Reading an antibody interface on a Dacryopinax primogenitus NADP-binding protein

Target sequence: MSEAQVWLVTGANSGFGKLMIELVLRRGGKCVATSIDPSALKPLEEAYRGSLLNLYLDVNNESEILAAFSEARETFGRVDVVFNNAGLLLRGVVESVPEATARKVFDVNFWGSTNVTKEAVRFFREVNGPKRGGKMVVVSSSSGIVAGPLFAHYAASKQAVEAVTVGMSKELKPEWNIQALSLSSHKNTCSTL

Starting antibody Fv: VH: EVQLQQFGAELVKPGASVKISCKASGYIFLLYIMDWVKQSHGKSLEWIGDIFALVDFTVYNQKFKGKATLTVDKSSSTAYMELRSLTSEDTAIYYCAREGFFVSSHWGQGTSVTVSS VL: DIVMTQSPSSLSVSAGEKVTMSCKSSQSLDPVFYDNLNVAWYQQKPGQPPKLLISGGSNRASGVPDRFTGSGSGTDFTLTISSVQAEDLAVYYCQNNFTTPYTFGAGTKLELK

Modelled complex:
């Protein structure tokens, strides 16, 4: 179907997420932009009034995930694509990174991403319905970083979310009309899982 | 390095359909948008629409809704445009172009479609 | 739809002369996120596909000579060729990159005397 798409993007305030928001809006699509800093998107709100919903979302907060999808339903009636992009980069020698810092990276990159994915699947099934379904893009490696010096915890968190995404994609039933996609720049691939 | 391969000519009858291909190489096909552009002889360029292969996100110029259908074959890195219910007004050169930095940076050589009875 | 109006429709000049051509949009193409204008310029030589010259209002594409300059703001944009060369014989198009449909102007044809 070639109709305009409604996207929900996490980590929309910078980087790849911000680029995706503008790409979708320029093409006449609609966006639910979510981030921990909605002020970064204020210029877009005027230019794209009626097509952009700009929300605060900390992906570590499950109630805020539910609220963001609820507002998406109220505003646009559906979400066709979830671009699951929020993440934290961590640089440090394994022996020296404080455990609390490493755990926070996993909270965002793994648990936050996983919880957004779970709510996306529920939304596609229950709000969009099986005829429409939906597409879920999980950013599993955004910088080409693999497990190497200084980035081991970051890489581990991204490999963890990739594994969960692959597992979850194999649990999806064909009749749900849900496509899971993993974007990994270190593999130079995007694959339907 | 970036190449967009189109075949040069199609001769078709009014009322028929034609499907034009654009085979891409030299870049990661799914990560870029493919634009399609019409140019009638001696006239300006008309943007038909584009497709973001990653998520099958297709946008059409309203003028071409119902006339053109854009698709991709991800396994062969090939974009397609089907034109239906052809009339003499559809006689033109049709270009594919890869969108880089929000503009069409690389263009195919075009496919000439001639509609005659 | 954003209408892109180019003038003049054609120019005839001698090699070495400076050429300026205009493109006007029906609404502002000023940037929202990026510093670049939402306008591009293309060159199309006889029998060839269009070639990107200028993106973002003023950024020369790779391999484009320094004699090509894009400028402007808001709704008024200009392509300037500082010293026309024989190989510059072409039609020049501006394009709206702000929102779909990504409309083109009617073109300015450059001819050499």

The site spans a target helix bearing L19, E22, L23, R26 and R27, neighbouring strands bearing W7 and K135, and a second helix around L44. Each chain is numbered sequentially, without an antibody numbering scheme. All structures and binding outcomes here are computed, not measured. The starting antibody is the first working design.

What follows from heavy-chain F57I + light-chain T100G? F57 rests against target Q5, W7, V24 and R27, while T100 touches R27 and shares a backbone hydrogen bond with R26.

Prediction: The design is far less likely to bind, and the model cannot place it reliably. Losing the aromatic ring or loosening the light-chain loop could each be responsible.

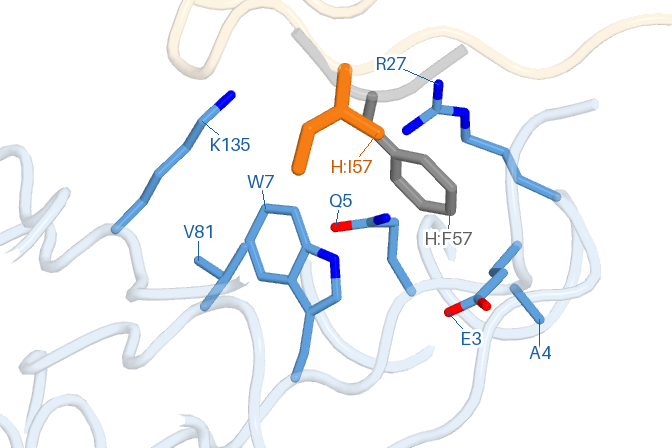
Heavy-chain F57I is shown near target Q5, W7 and R27, with the old side chain gray, the new one orange and target residues blue. In every panel, a dashed line is a polar contact in that particular model; the text follows the consensus of the predictions, so the two can differ.

How does heavy-chain I33Y fare? I33 lies against target L23 and R27.

Prediction: Binding becomes much less likely, with no dependable modelled arrangement. Tyrosine is probably too bulky for this spot.

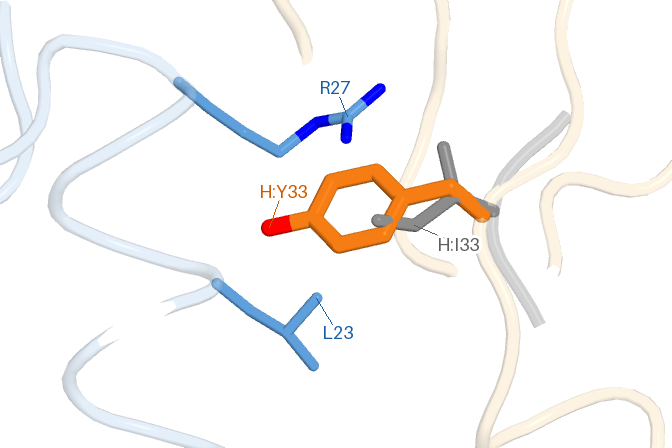
Heavy-chain I33Y is shown with target L23 and R27.

What about heavy-chain D50Y + light-chain T99A? D50 forms a salt bridge with target R27, and T99 grazes R26.

Prediction: The model finds binding far less likely and settles on no placement. The lost charge pair is the likelier cause, though neither change is tested alone.

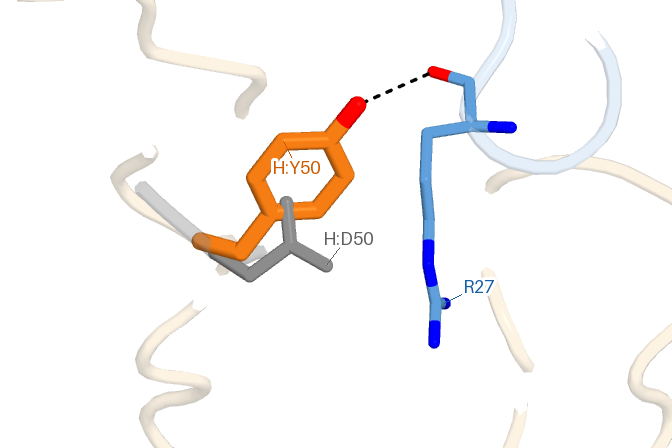
Heavy-chain D50Y is shown with target R27.

What comes of heavy-chain L30P + F52E + D56S? L30 touches target C190, F52 meets W7, M20 and L23, and D56 pairs with K135.

Prediction: This design is much less likely to bind, and its position is uncertain. A charge on a hydrophobic patch, a missing salt bridge and a constrained backbone could all contribute.

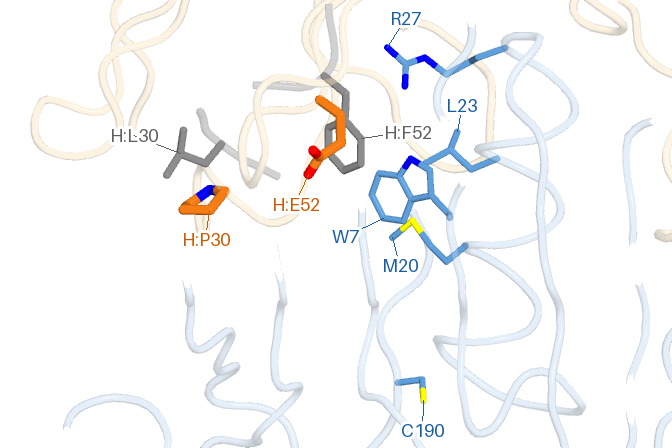
Heavy-chain F52E and L30P are shown with target W7, M20, L23 and C190.

What does heavy-chain T58I do? T58 only brushes target S2 and R27.

Prediction: By the model, binding is more likely, and this becomes the working design. I58 settles against S2, while heavy-chain V55 loses its backbone hydrogen bond to K135 and F57 loses contact with W7. These contacts do not clearly explain the gain.

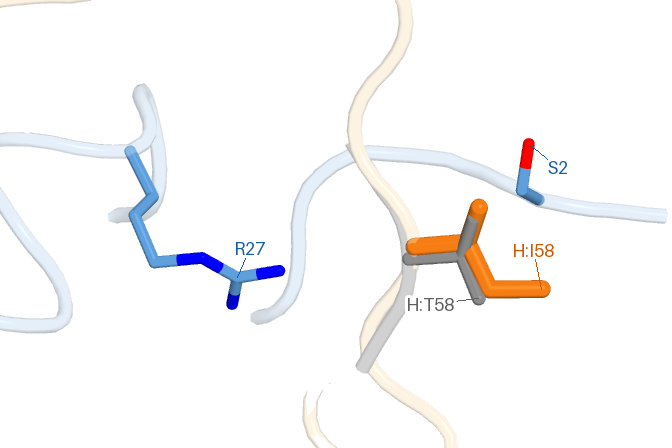
Heavy-chain T58I is shown with target S2 and R27.

How does heavy-chain F57W + light-chain T99R compare? F57 now touches target A4, Q5, V24 and R27, and T99 skims R26.

Prediction: The pair is more likely to bind, and both changes are kept. W57 retains the backbone hydrogen bond to R27, reaches W7 and G29, and hydrogen-bonds to the E3 backbone. R99 only grazes R26 and A47. Tryptophan's broader ring and NH donor plausibly explain the gain, though R99 may share the credit.

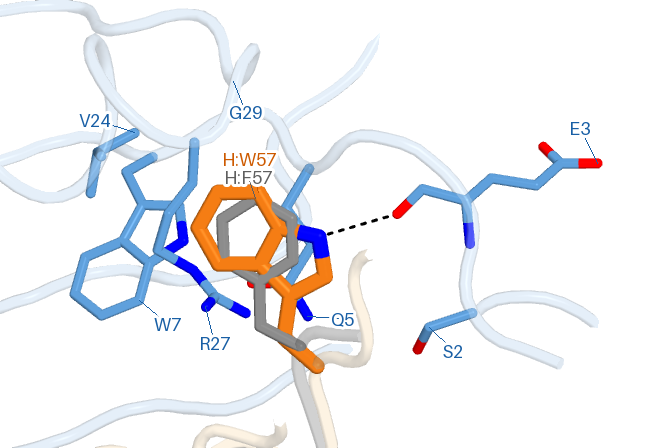
Heavy-chain F57W is shown with target E3, Q5, W7, V24, R27 and G29.

What happens with heavy-chain I33V + D50R? I33 contacts target L23 and R27, and D50 pairs with R27.

Prediction: Binding is far less likely, and no trustworthy complex emerges from the model. Swapping attraction to R27 for repulsion seems more damaging than shortening I33, but the effects are not separated.

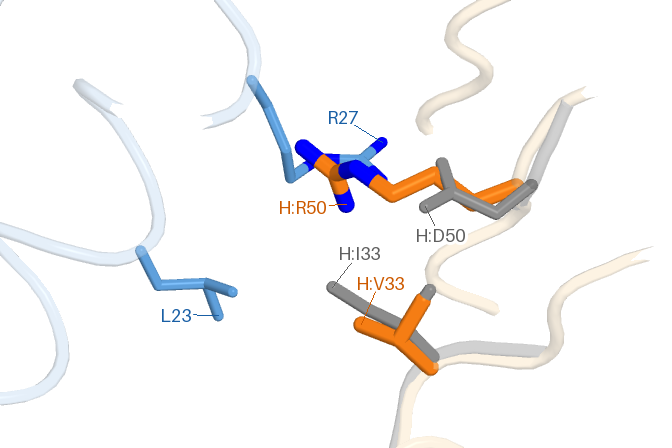
Heavy-chain D50R and I33V are shown with target L23 and R27, the variant laid onto the earlier design's pose.

Where does heavy-chain V59R lead? V59 leans on target R27.

Prediction: The model rates it less likely to bind. R59 still touches R27 but brings a positive charge close to it, and heavy-chain W57 loses contact with W7. Repulsion probably outweighs the new contacts made by heavy-chain I28 and F101.

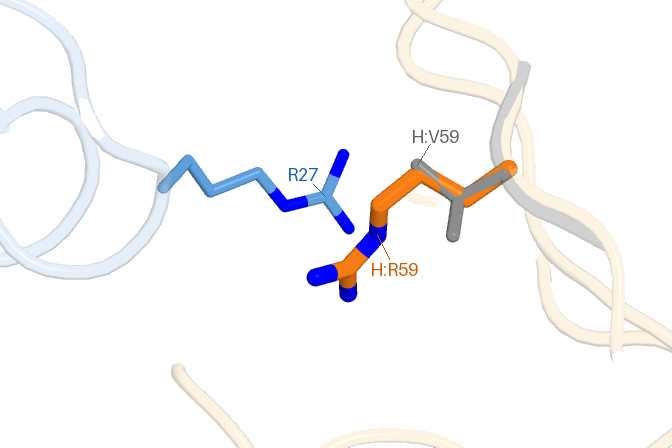
Heavy-chain V59R is shown with target R27, the old binder laid onto the new pose.

What is the effect of light-chain F33L? F33 sits among target K18, E22, L41 and L44.

Prediction: The likelihood of binding is about the same, so the working design stands. L33 keeps those neighbours and adds P43, suggesting that a hydrophobic side chain suffices without a ring.

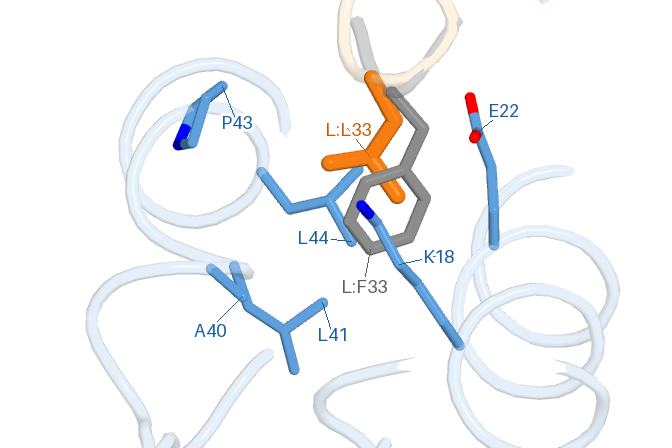
Light-chain F33L is shown with target K18, E22, L41, P43 and L44.

What about heavy-chain D50W + F102D + light-chain F33E? D50 pairs with target R27, F102 covers L19, E22, L23 and R26, and F33 meets K18, E22, L41 and L44.

Prediction: The design is much less likely to bind, and the modelled antibody shifts. W50 touches R27, whose salt bridge passes to heavy-chain E99. D102 contacts R26 and R27 but leaves the leucines, and E33 merely skims P43 and A47. Lost hydrophobic coverage probably contributes, although no change is isolated.

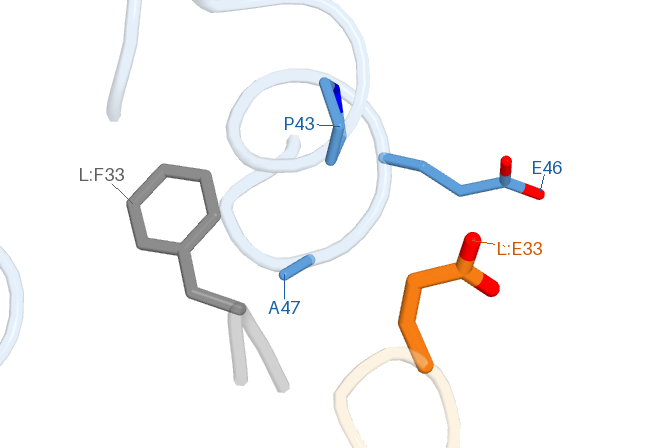
Light-chain F33E is shown with target P43, E46 and A47, the old binder laid onto the new pose.

How does heavy-chain I28L + L31F perform? I28 has no consistent target contact at this stage, and L31 touches L183.

Prediction: Binding is about as likely as before, and neither change is kept. L28 makes no lasting contact, while F31 adds F16 alongside L183. This edge appears to accept a ring without rewarding it.

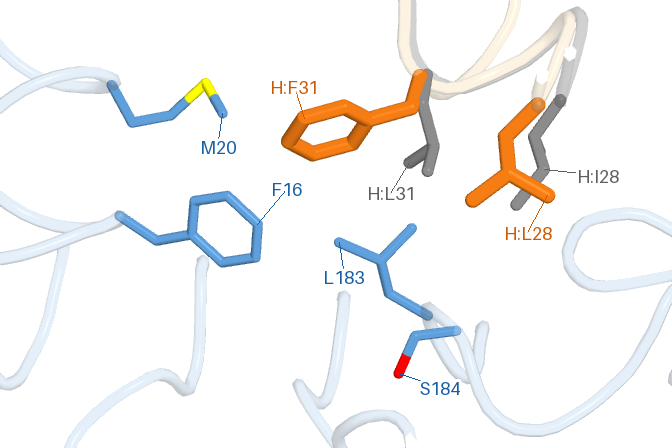
Heavy-chain L31F and I28L are shown with target F16, M20 and L183.

What follows from light-chain Y34K + F98Y? Y34 rests on target L19, and F98 brushes R26 and Y48.

Prediction: The model sees little difference, so the working design stays. K34 has no steady partner, and Y98 remains in only light contact. The tyrosine's contact with L19 seems dispensable here.

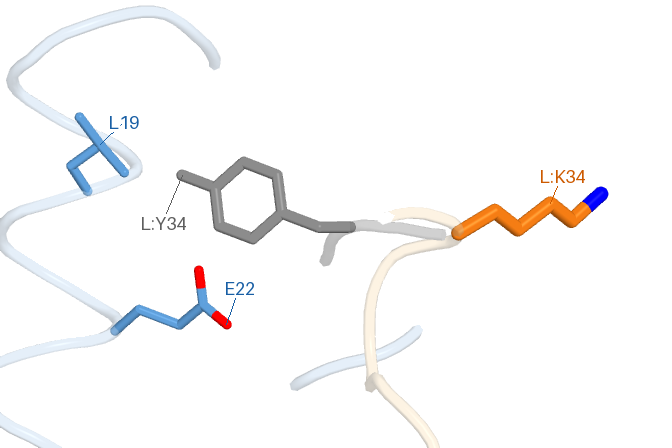
Light-chain Y34K is shown with target L19 and E22.

What does heavy-chain L54R + light-chain V32M bring? L54 touches target V137 and L181, and V32 meets P43, L44 and A47.

Prediction: The chance of binding falls sharply. R54 trades its hydrophobic contacts for a hydrogen bond to the S182 backbone, M32 lies against E22, L44 and Y48, and heavy-chain F52 loses M20. Either longer side chain might disturb the fit, and arginine seems poorly suited to the nonpolar strand surface.

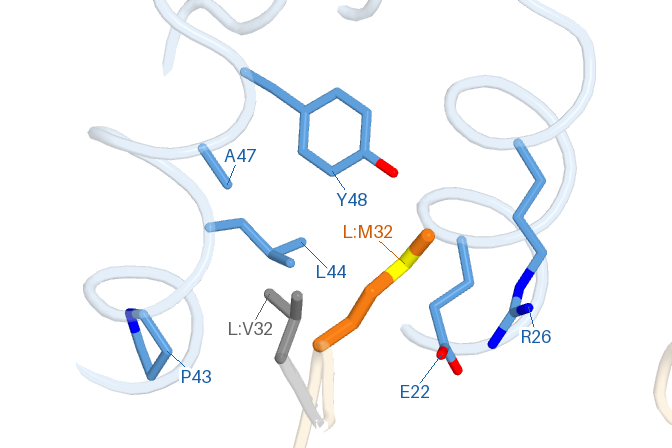
Light-chain V32M is shown with target E22, P43, L44, A47 and Y48.

What comes of heavy-chain I33P + light-chain F33L + Y34F? I33 touches target L23 and R27, F33 meets K18, E22, L41 and L44, and Y34 contacts L19.

Prediction: This combination is more likely to bind and becomes the working design. P33 keeps L23, L33 keeps K18, L41 and L44, and F34 spreads across K18, L19 and E22. Heavy-chain L31 gains F16 and F101 gains L19, while L54 leaves V137 and L181. Since F33L alone was neutral, the gain may come from proline shaping its loop, the less polar F34, or the changes acting together.

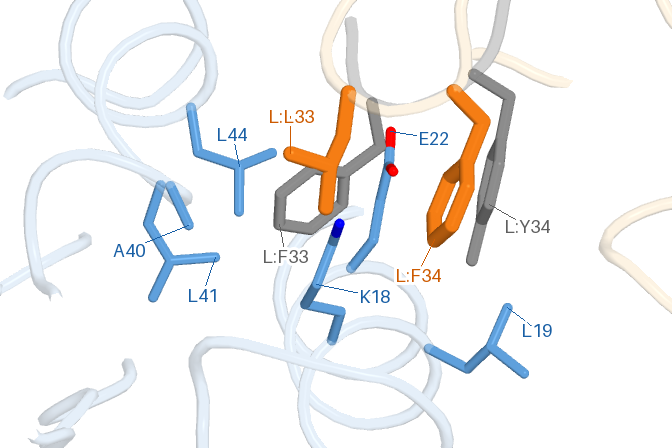
Light-chain F33L and Y34F are shown with target K18, L19, E22, L41 and L44.

How does heavy-chain A53P + light-chain D30F + V39L compare? None of the original residues holds a regular target contact.

Prediction: Binding is no more or less likely to any clear degree, and the changes are dropped. Only F30 reaches the target, at E46 and A47. Light-chain F34 loses E22 and heavy-chain F101 loses L19, so gains and losses may cancel.

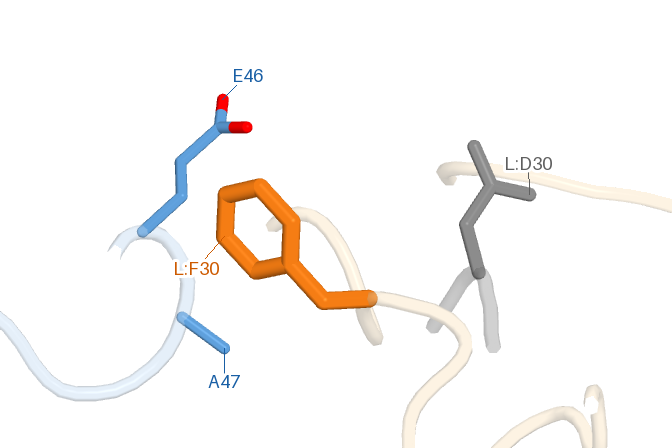
Light-chain D30F is shown with target E46 and A47.

The best design overall carries heavy-chain I33P + F57W + T58I and light-chain F33L + Y34F + T99R. By the model, it is far more likely to bind than the start, and its interface is confidently placed.

Final sequence: VH: EVQLQQFGAELVKPGASVKISCKASGYIFLLYPMDWVKQSHGKSLEWIGDIFALVDWIVYNQKFKGKATLTVDKSSSTAYMELRSLTSEDTAIYYCAREGFFVSSHWGQGTSVTVSS VL: DIVMTQSPSSLSVSAGEKVTMSCKSSQSLDPVLFDNLNVAWYQQKPGQPPKLLISGGSNRASGVPDRFTGSGSGTDFTLTISSVQAEDLAVYYCQNNFRTPYTFGAGTKLELK

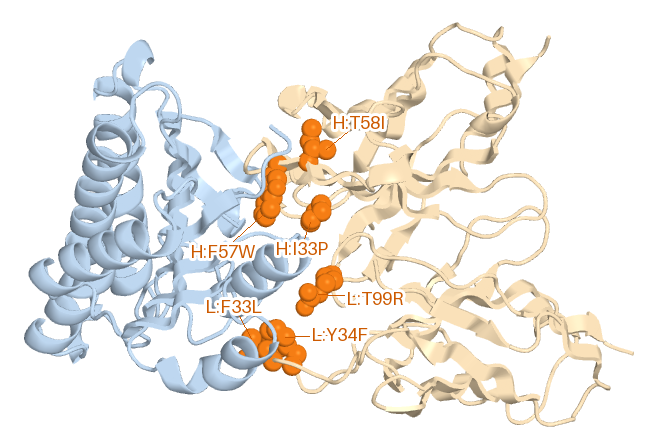
The final complex is shown with the target pale blue, the binder pale orange and side chains differing from the start as orange spheres.

The predictions favor a binder built around target R26 and R27. Light-chain N38, N97 and T100 hydrogen-bond to R26. R27 is best met by an acid at heavy-chain 50, a large aromatic at 57 and an uncharged residue such as valine at 59. Heavy-chain F52 and F102 cover the hydrophobic surface around target W7, L19, M20 and L23, while D56 pairs with K135, although these residues were only replaced alongside others.

Heavy-chain 33 appears to need a compact nonpolar side chain against target L23. Light-chain 33 accepts leucine or phenylalanine against target L41 and L44, and phenylalanine at light-chain 34 belongs to the favored combination. The predictions argue against bulk at heavy-chain 33, added positive charge beside R27 and charged replacements on the hydrophobic patches, and they show little return from extra contacts at the rim.